# Substitutions in a nanobody against the exodeoxyribonuclease 7 small subunit

The target was the small subunit of exodeoxyribonuclease 7 from Latilactobacillus sakei subsp. sakei.

Target sequence: MAEKKLTFEENLAQLEVIVNELETGDVPLEKAMTAFQEGVKLSQTLEETLSQAEKTMAKVMADNGEEVPLDAEEQQ

Its site comprised helical surface from E10 to T24 and from K31 to T45, the loop between these stretches, and the N-terminal tail. The binder was a nanobody (VHH) of 116 residues.

Starting sequence: QLQLVESGGGLVQAGGSLRLSCTASGSTKRMGWFRQGPGKEREFVAVITWSGGATYYVDSVKGRFTISRDNAKNTLYLQMNSLKSEDTAVYYCAAPGLGGITYRYWGKGTRVTVSS

Structure prediction before any mutation:
């Protein structure tokens, strides 16, 4: 199992604390730049997760209740 | 390579308190606590920013646990109050790797056992 993969909600929590620090903190420039870079990367990861969820939901809705084998990704 | 060492675990009665410490071998950024209960996967507990100005807790520990840090000592703390048997776990201090979203540095853990 891939250890340390946080859930969507846990990653969103990470982003929330980063944004809060950037908005309110008197942090040295170096630390602020590091936090900003982490926030951008988290935002990209969260966006990718949402995009994949949307694609999955669209496929399920297009199939209109007909089941597709769970191993369909092996077609790649 | 960053090294993290937890301490302060032990046996405590339900309703009791315990304070965990984690000493880092060097400068750190955002840090967190995780725990792994018997037969369970490791779960997120709390996170604190470098400045200490923002924190987040899972709902099950909100109001009972407090994360804090002392950057001059490179030390992270978890104050655990009103302990319950469900808090029994190995507690891990963790820090993100370069680039910041995956927790790559982990201590060996410190065991907390809450008895009735």
């Amino acid at each position: 199992m891939a250890e340390k993969k946080l859930t969507f909600e846990e990653n969103l929590a990470q982003l929330e604390v980063i944004v809060n620090e950037l908005e309110t903190g008197d942090v040295p420039l170096e630390k602020a730049m590091t936090a900003f870079q982490e926030g951008v990367k988290l935002s990209q990861t969260l966006e990718e997760t949402l995009s994949q969820a949307e694609k999955t939901m669209a496929k399920v809705m297009a199939d209109n209740g007909e089941e597709v084998p769970l191993d369909a990704e092996e077609q790649q | 390579q960053l090294q993290l060492v937890e301490s302060g675990g032990g046996l405590v009665q339900a309703g009791g308190s315990l304070r965990l410490s984690c000493t880092a071998s060097g400068s750190t950024k955002r840090m967190g606590w995780f725990r792994q209960g018997p037969g369970k996967e490791r779960e997120f507990v709390a996170v604190i920013t470098w400045s200490g100005g923002a924190t987040y807790y899972v709902d099950s520990v909100k109001g009972r646990f407090t994360i804090s840090r002392d950057n001059a000592k490179n030390t992270l703390y978890l104050q655990m109050n009103s302990l319950k048997s469900e808090d029994t776990a190995v507690y891990y201090c963790a820090a993100p790797g370069l680039g910041g979203i995956t927790y790559r540095y982990w201590g060996k853990g410190t065991r907390v056992t809450v008895s009735s």

All structures and outcomes were predicted, and none came from measurement. Each candidate was compared with the parent sequence, meaning the best design up to that point. Numbering runs sequentially along each chain, without an antibody scheme, and residues below belong to the binder unless assigned to the target.

## 1. T55→W

As long as T55→W was included, the binder was predicted to underperform the parent sequence. T55 had only grazed target V17, and with tryptophan the binder could not be placed reliably. The large, rigid ring may have been hard to accommodate at this margin, and T55 was kept.

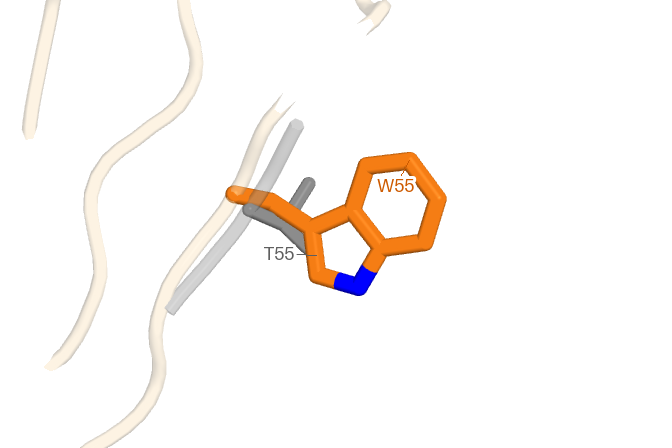
T55→W is shown with the old binder laid onto the new pose, the old side chain gray and the new one orange; target residues, blue in other close-ups, are too distant to appear. Dashes in these pictures mark polar contacts in a single prediction; the text counts only contacts that most of the models share.

## 2. Y56→W

Engineered into the parent sequence, Y56→W preserved predicted binding. Either aromatic ring rested against target A13, and F44 gained contact with target Q14. The larger ring apparently did the same job, so Y56 stayed.

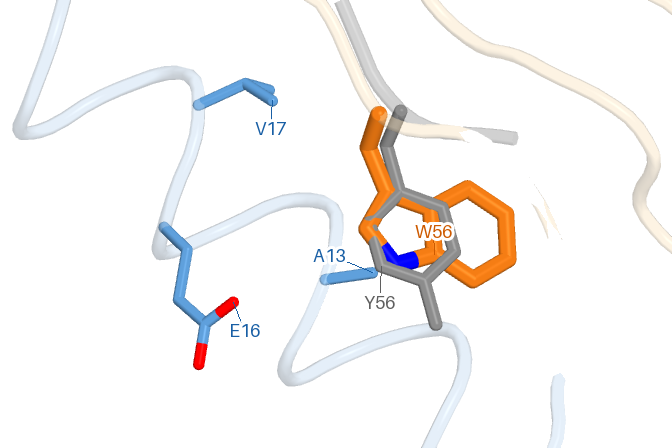
Y56→W is shown with target A13, E16 and V17.

## 3. G99→D

Against the target, the G99→D candidate was predicted to perform better than the parent sequence. Glycine had brushed target E38 and K41, whereas aspartate brushed only K41. Along the target's tail, F34 gained contact with target K4, R104 met target E3, and R42 formed a hydrogen bond to the backbone of target A2. A negative charge near the lysine may have helped, although no salt bridge to it appeared. D99 was carried forward.

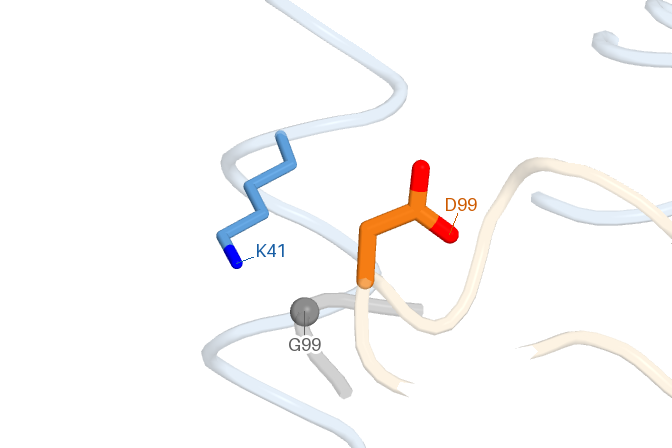
G99→D is shown with target K41.

## 4. T55→I

What T55→I did to predicted binding, relative to the parent sequence, was reduce it. Isoleucine, like threonine, only skimmed target V17, while K29 picked up contact with target T34. These contacts did not explain the decline, and T55 was retained.

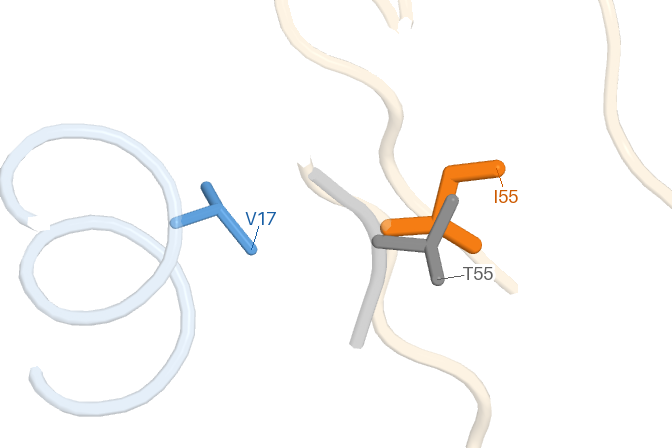
T55→I is shown with target V17.

## 5. T55→M

With T55→M included, the binder was expected to track the parent sequence closely. Contact with target V17 remained marginal. Flexible methionine may have fitted where the stiffer isoleucine and tryptophan did not, but it offered no advantage and was not adopted.

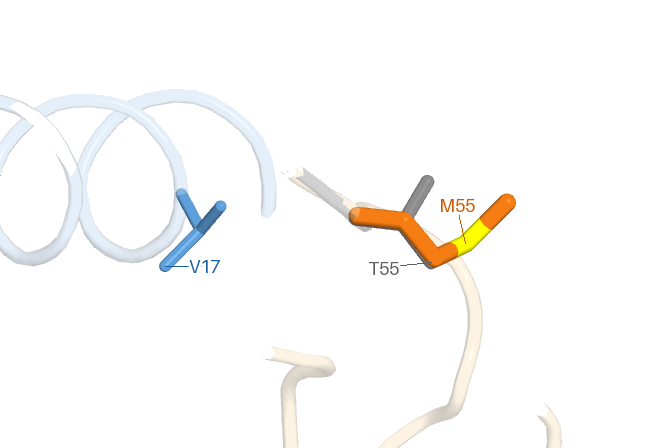
T55→M is shown beside target V17.

## 6. Y103→L

Introduced into the parent sequence, Y103→L greatly loosened predicted binding. Y103 had lain against target L6 and Q14, hydrogen-bonded to that glutamine, and made a backbone-to-backbone hydrogen bond with target K4. The leucine candidate had no dependable bound arrangement. Lacking the ring and hydroxyl, leucine probably could not bridge the target's tail and helix, so Y103 remained.

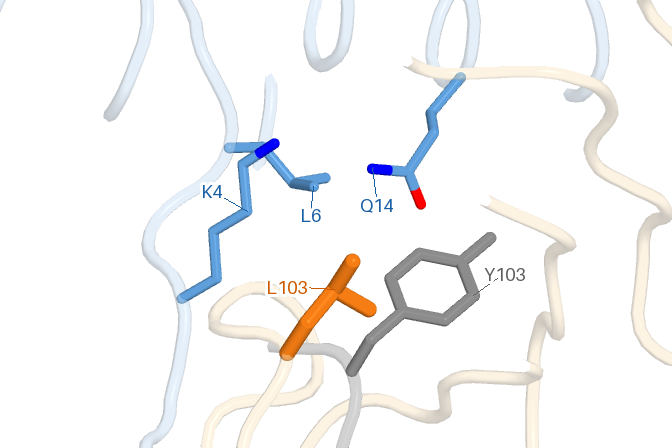
Y103→L is shown with target K4, L6 and Q14.

## 7. R104→V

Against the target, the R104→V candidate was modelled as on par with the parent sequence. Valine kept arginine's packing against target E3 but lost the salt bridge. That charge pair therefore seemed to contribute little, as is common where water competes for the charges. The parent sequence was unchanged.

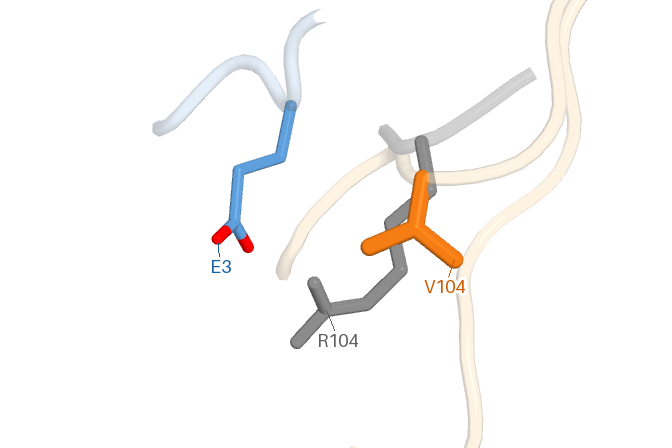
R104→V is shown with target E3.

## 8. D99→T

The effect of D99→T, relative to the parent sequence, was to reduce predicted binding. Aspartate had sat just within reach of target K41, and the threonine candidate could not be positioned with confidence. Both neutral residues tried here ranked below aspartate, consistent with a benefit from its charge. D99 was kept.

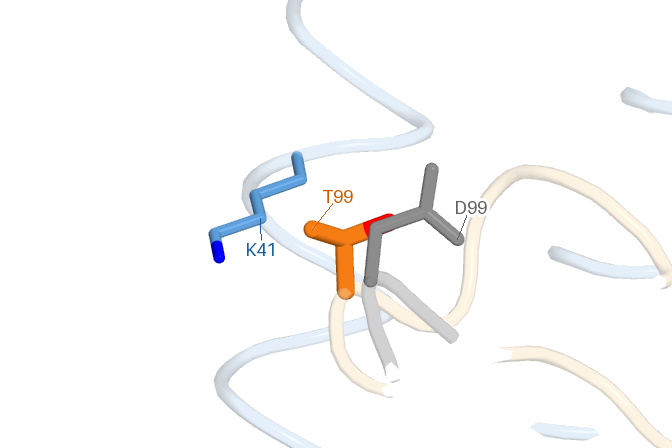
D99→T is shown with target K41.

## 9. V47→S

As long as V47→S was present, the binder was predicted to fall far short of the parent sequence. Valine had nestled against Q14 and V17 on the target helix, and serine left the complex without a reliable model. A small polar group probably could not replace that nonpolar packing, and V47 stayed.

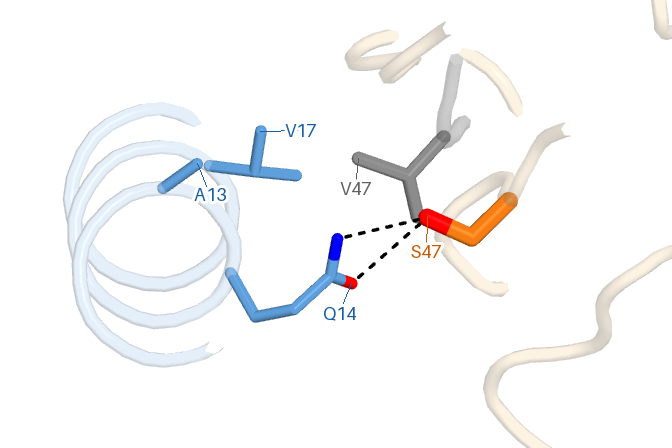
V47→S is shown with target A13, Q14 and V17.

## 10. S51→K

Built into the parent sequence, S51→K loosened predicted binding. Serine had pressed against target E21 and hydrogen-bonded to it through both backbone and side chain. Lysine instead reached the backbone of target D26, and W50 lost contact with target V27. New backbone hydrogen bonds from R42 to target K4 and from D99 to target K41 apparently did not compensate. S51 was retained.

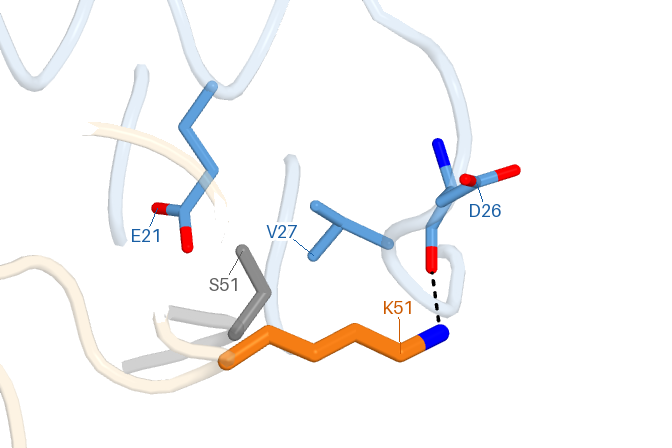
S51→K is shown with target E21, D26 and V27.

## 11. V47→I

Against the target, the V47→I candidate was computed to perform worse than the parent sequence. Isoleucine kept valine's contacts with target Q14 and V17 and added target A13. Backbone hydrogen bonds appeared from D99 to target K41 and from I101 to target Q14, and I101 also met target E38. The added contacts did not explain the result, but the declines with both serine and isoleucine suggested a space sized for valine, which was kept.

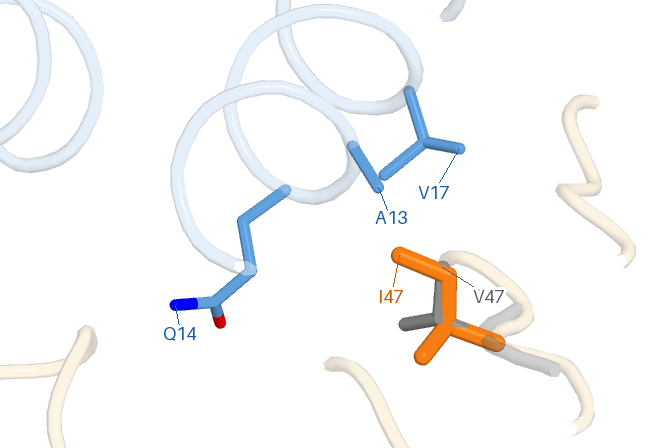
V47→I is shown beside target A13, Q14 and V17.

## 12. R104→F

What R104→F did to predicted binding, relative to the parent sequence, was essentially nothing. Phenylalanine gave up the salt bridge and only grazed target E3. Elsewhere, K29 met target T34, and the backbone of D99 hydrogen-bonded to target K41. As with valine, the position appeared permissive, and R104 remained.

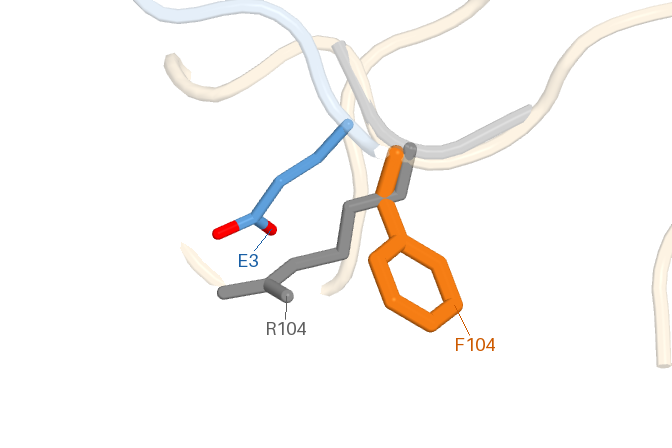
R104→F is shown with target E3.

## 13. I101→V

With I101→V included, the binder was predicted to outbind the parent sequence by a wide margin. Isoleucine had rested against target K41 and L42; valine kept both and also reached target T45. K29 gained contact with target T34, and R42 a backbone hydrogen bond to target K4. Shortening the side chain by a carbon may have let the binder loop settle more snugly on the helix. V101 was carried forward alongside D99.

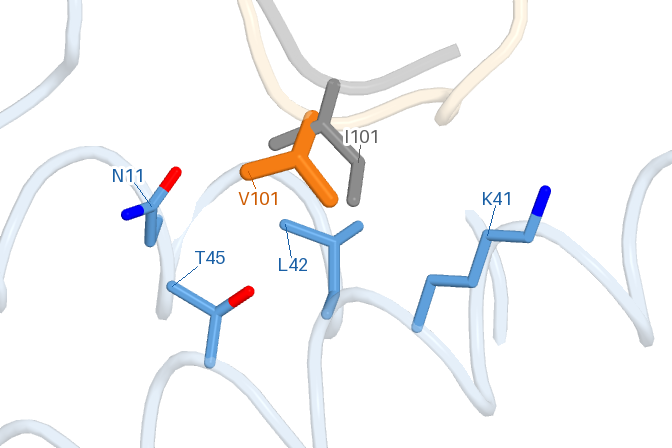
I101→V is shown with target N11, K41, L42 and T45.

## 14. W50→A

Engineered into the parent sequence, W50→A weakened predicted binding. Tryptophan had covered target V27, P28 and K31 while its backbone hydrogen-bonded to target E21. Alanine merely brushed target E21 and K31. Packing against target E21 was gained by A54 but lost by S51, and K29 lost its salt bridge to target E38. A methyl group was probably too small to cover the nonpolar loop, so W50 stayed.

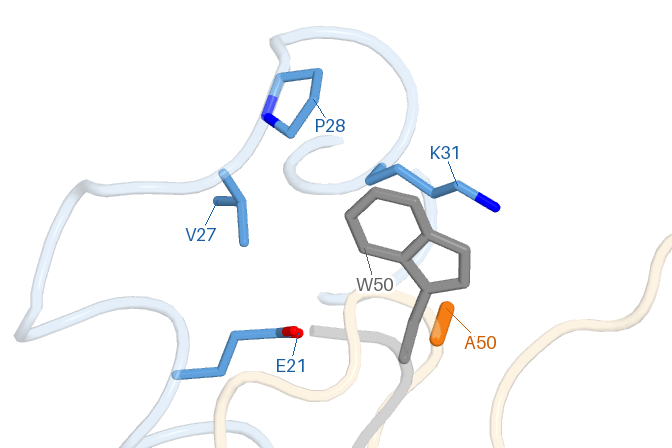
W50→A is shown with target E21, V27, P28 and K31.

## 15. G53→S

Against the target, the G53→S candidate was predicted to perform better than the parent sequence. Glycine had made no consistent contact, whereas serine lightly touched target E21 and T24. Such faint contacts explained little, although serine may have suited the polar surroundings or restrained the binder loop. S53 was carried forward.

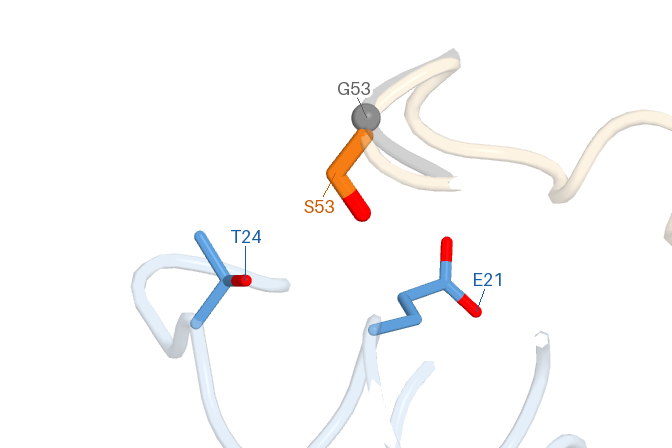
G53→S is shown with target E21 and T24.

## 16. R30→E

The effect of R30→E, relative to the parent sequence, was to reduce predicted binding sharply. Arginine had hydrogen-bonded to target Q14, lain against target I18 and formed a salt bridge with target E38. With glutamate, no trustworthy placement emerged. Reversing the charge probably turned attraction into repulsion, and R30 was kept.

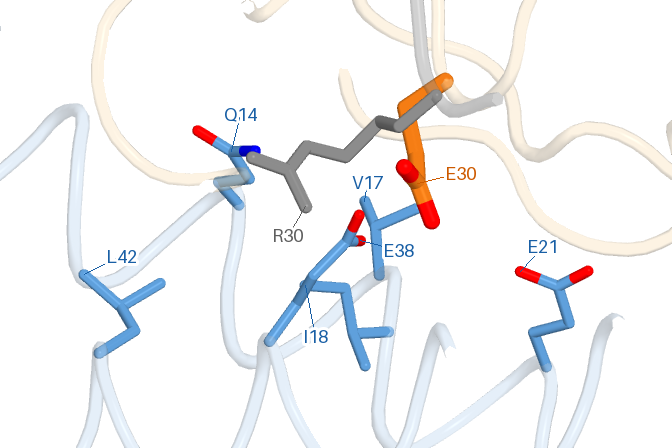
R30→E is shown with target Q14, V17, I18, E21, E38 and L42.

## The final design and the target's preferences

The best design carried G53→S/G99→D/I101→V. It was predicted to bind far better than the starting sequence, and its interface was modelled with confidence.

Final sequence: QLQLVESGGGLVQAGGSLRLSCTASGSTKRMGWFRQGPGKEREFVAVITWSGSATYYVDSVKGRFTISRDNAKNTLYLQMNSLKSEDTAVYYCAAPGLDGVTYRYWGKGTRVTVSS

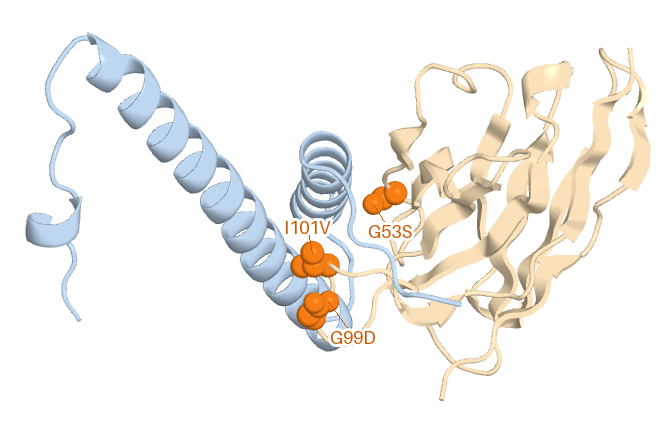
The final complex is shown with the target pale blue, the binder pale orange and the side chains that differ from the start as orange spheres.

The predictions favored an interface carried by R30, V47, W50, S51, V101 and Y103. Its polar positions called for a long, positive side chain at 30 beside target E38 and a small hydrogen-bond donor at 51 beside target E21. Aromatic rings were preferred at 50, over the target's loop, and at 103, between target L6 and Q14. Compact nonpolar valine ranked above isoleucine both at 47, against target Q14 and V17, and at 101, against target K41, L42 and T45.

At the margins, the predictions favored serine at 53 and aspartate at 99. They tolerated methionine at 55, tryptophan at 56, and valine or phenylalanine at 104. They argued most strongly against an acidic residue at 30, a small polar one at 47 and loss of the tyrosine at 103. Also disfavored were alanine at 50, lysine at 51, threonine at 99, and stiff, bulky nonpolar side chains at 55.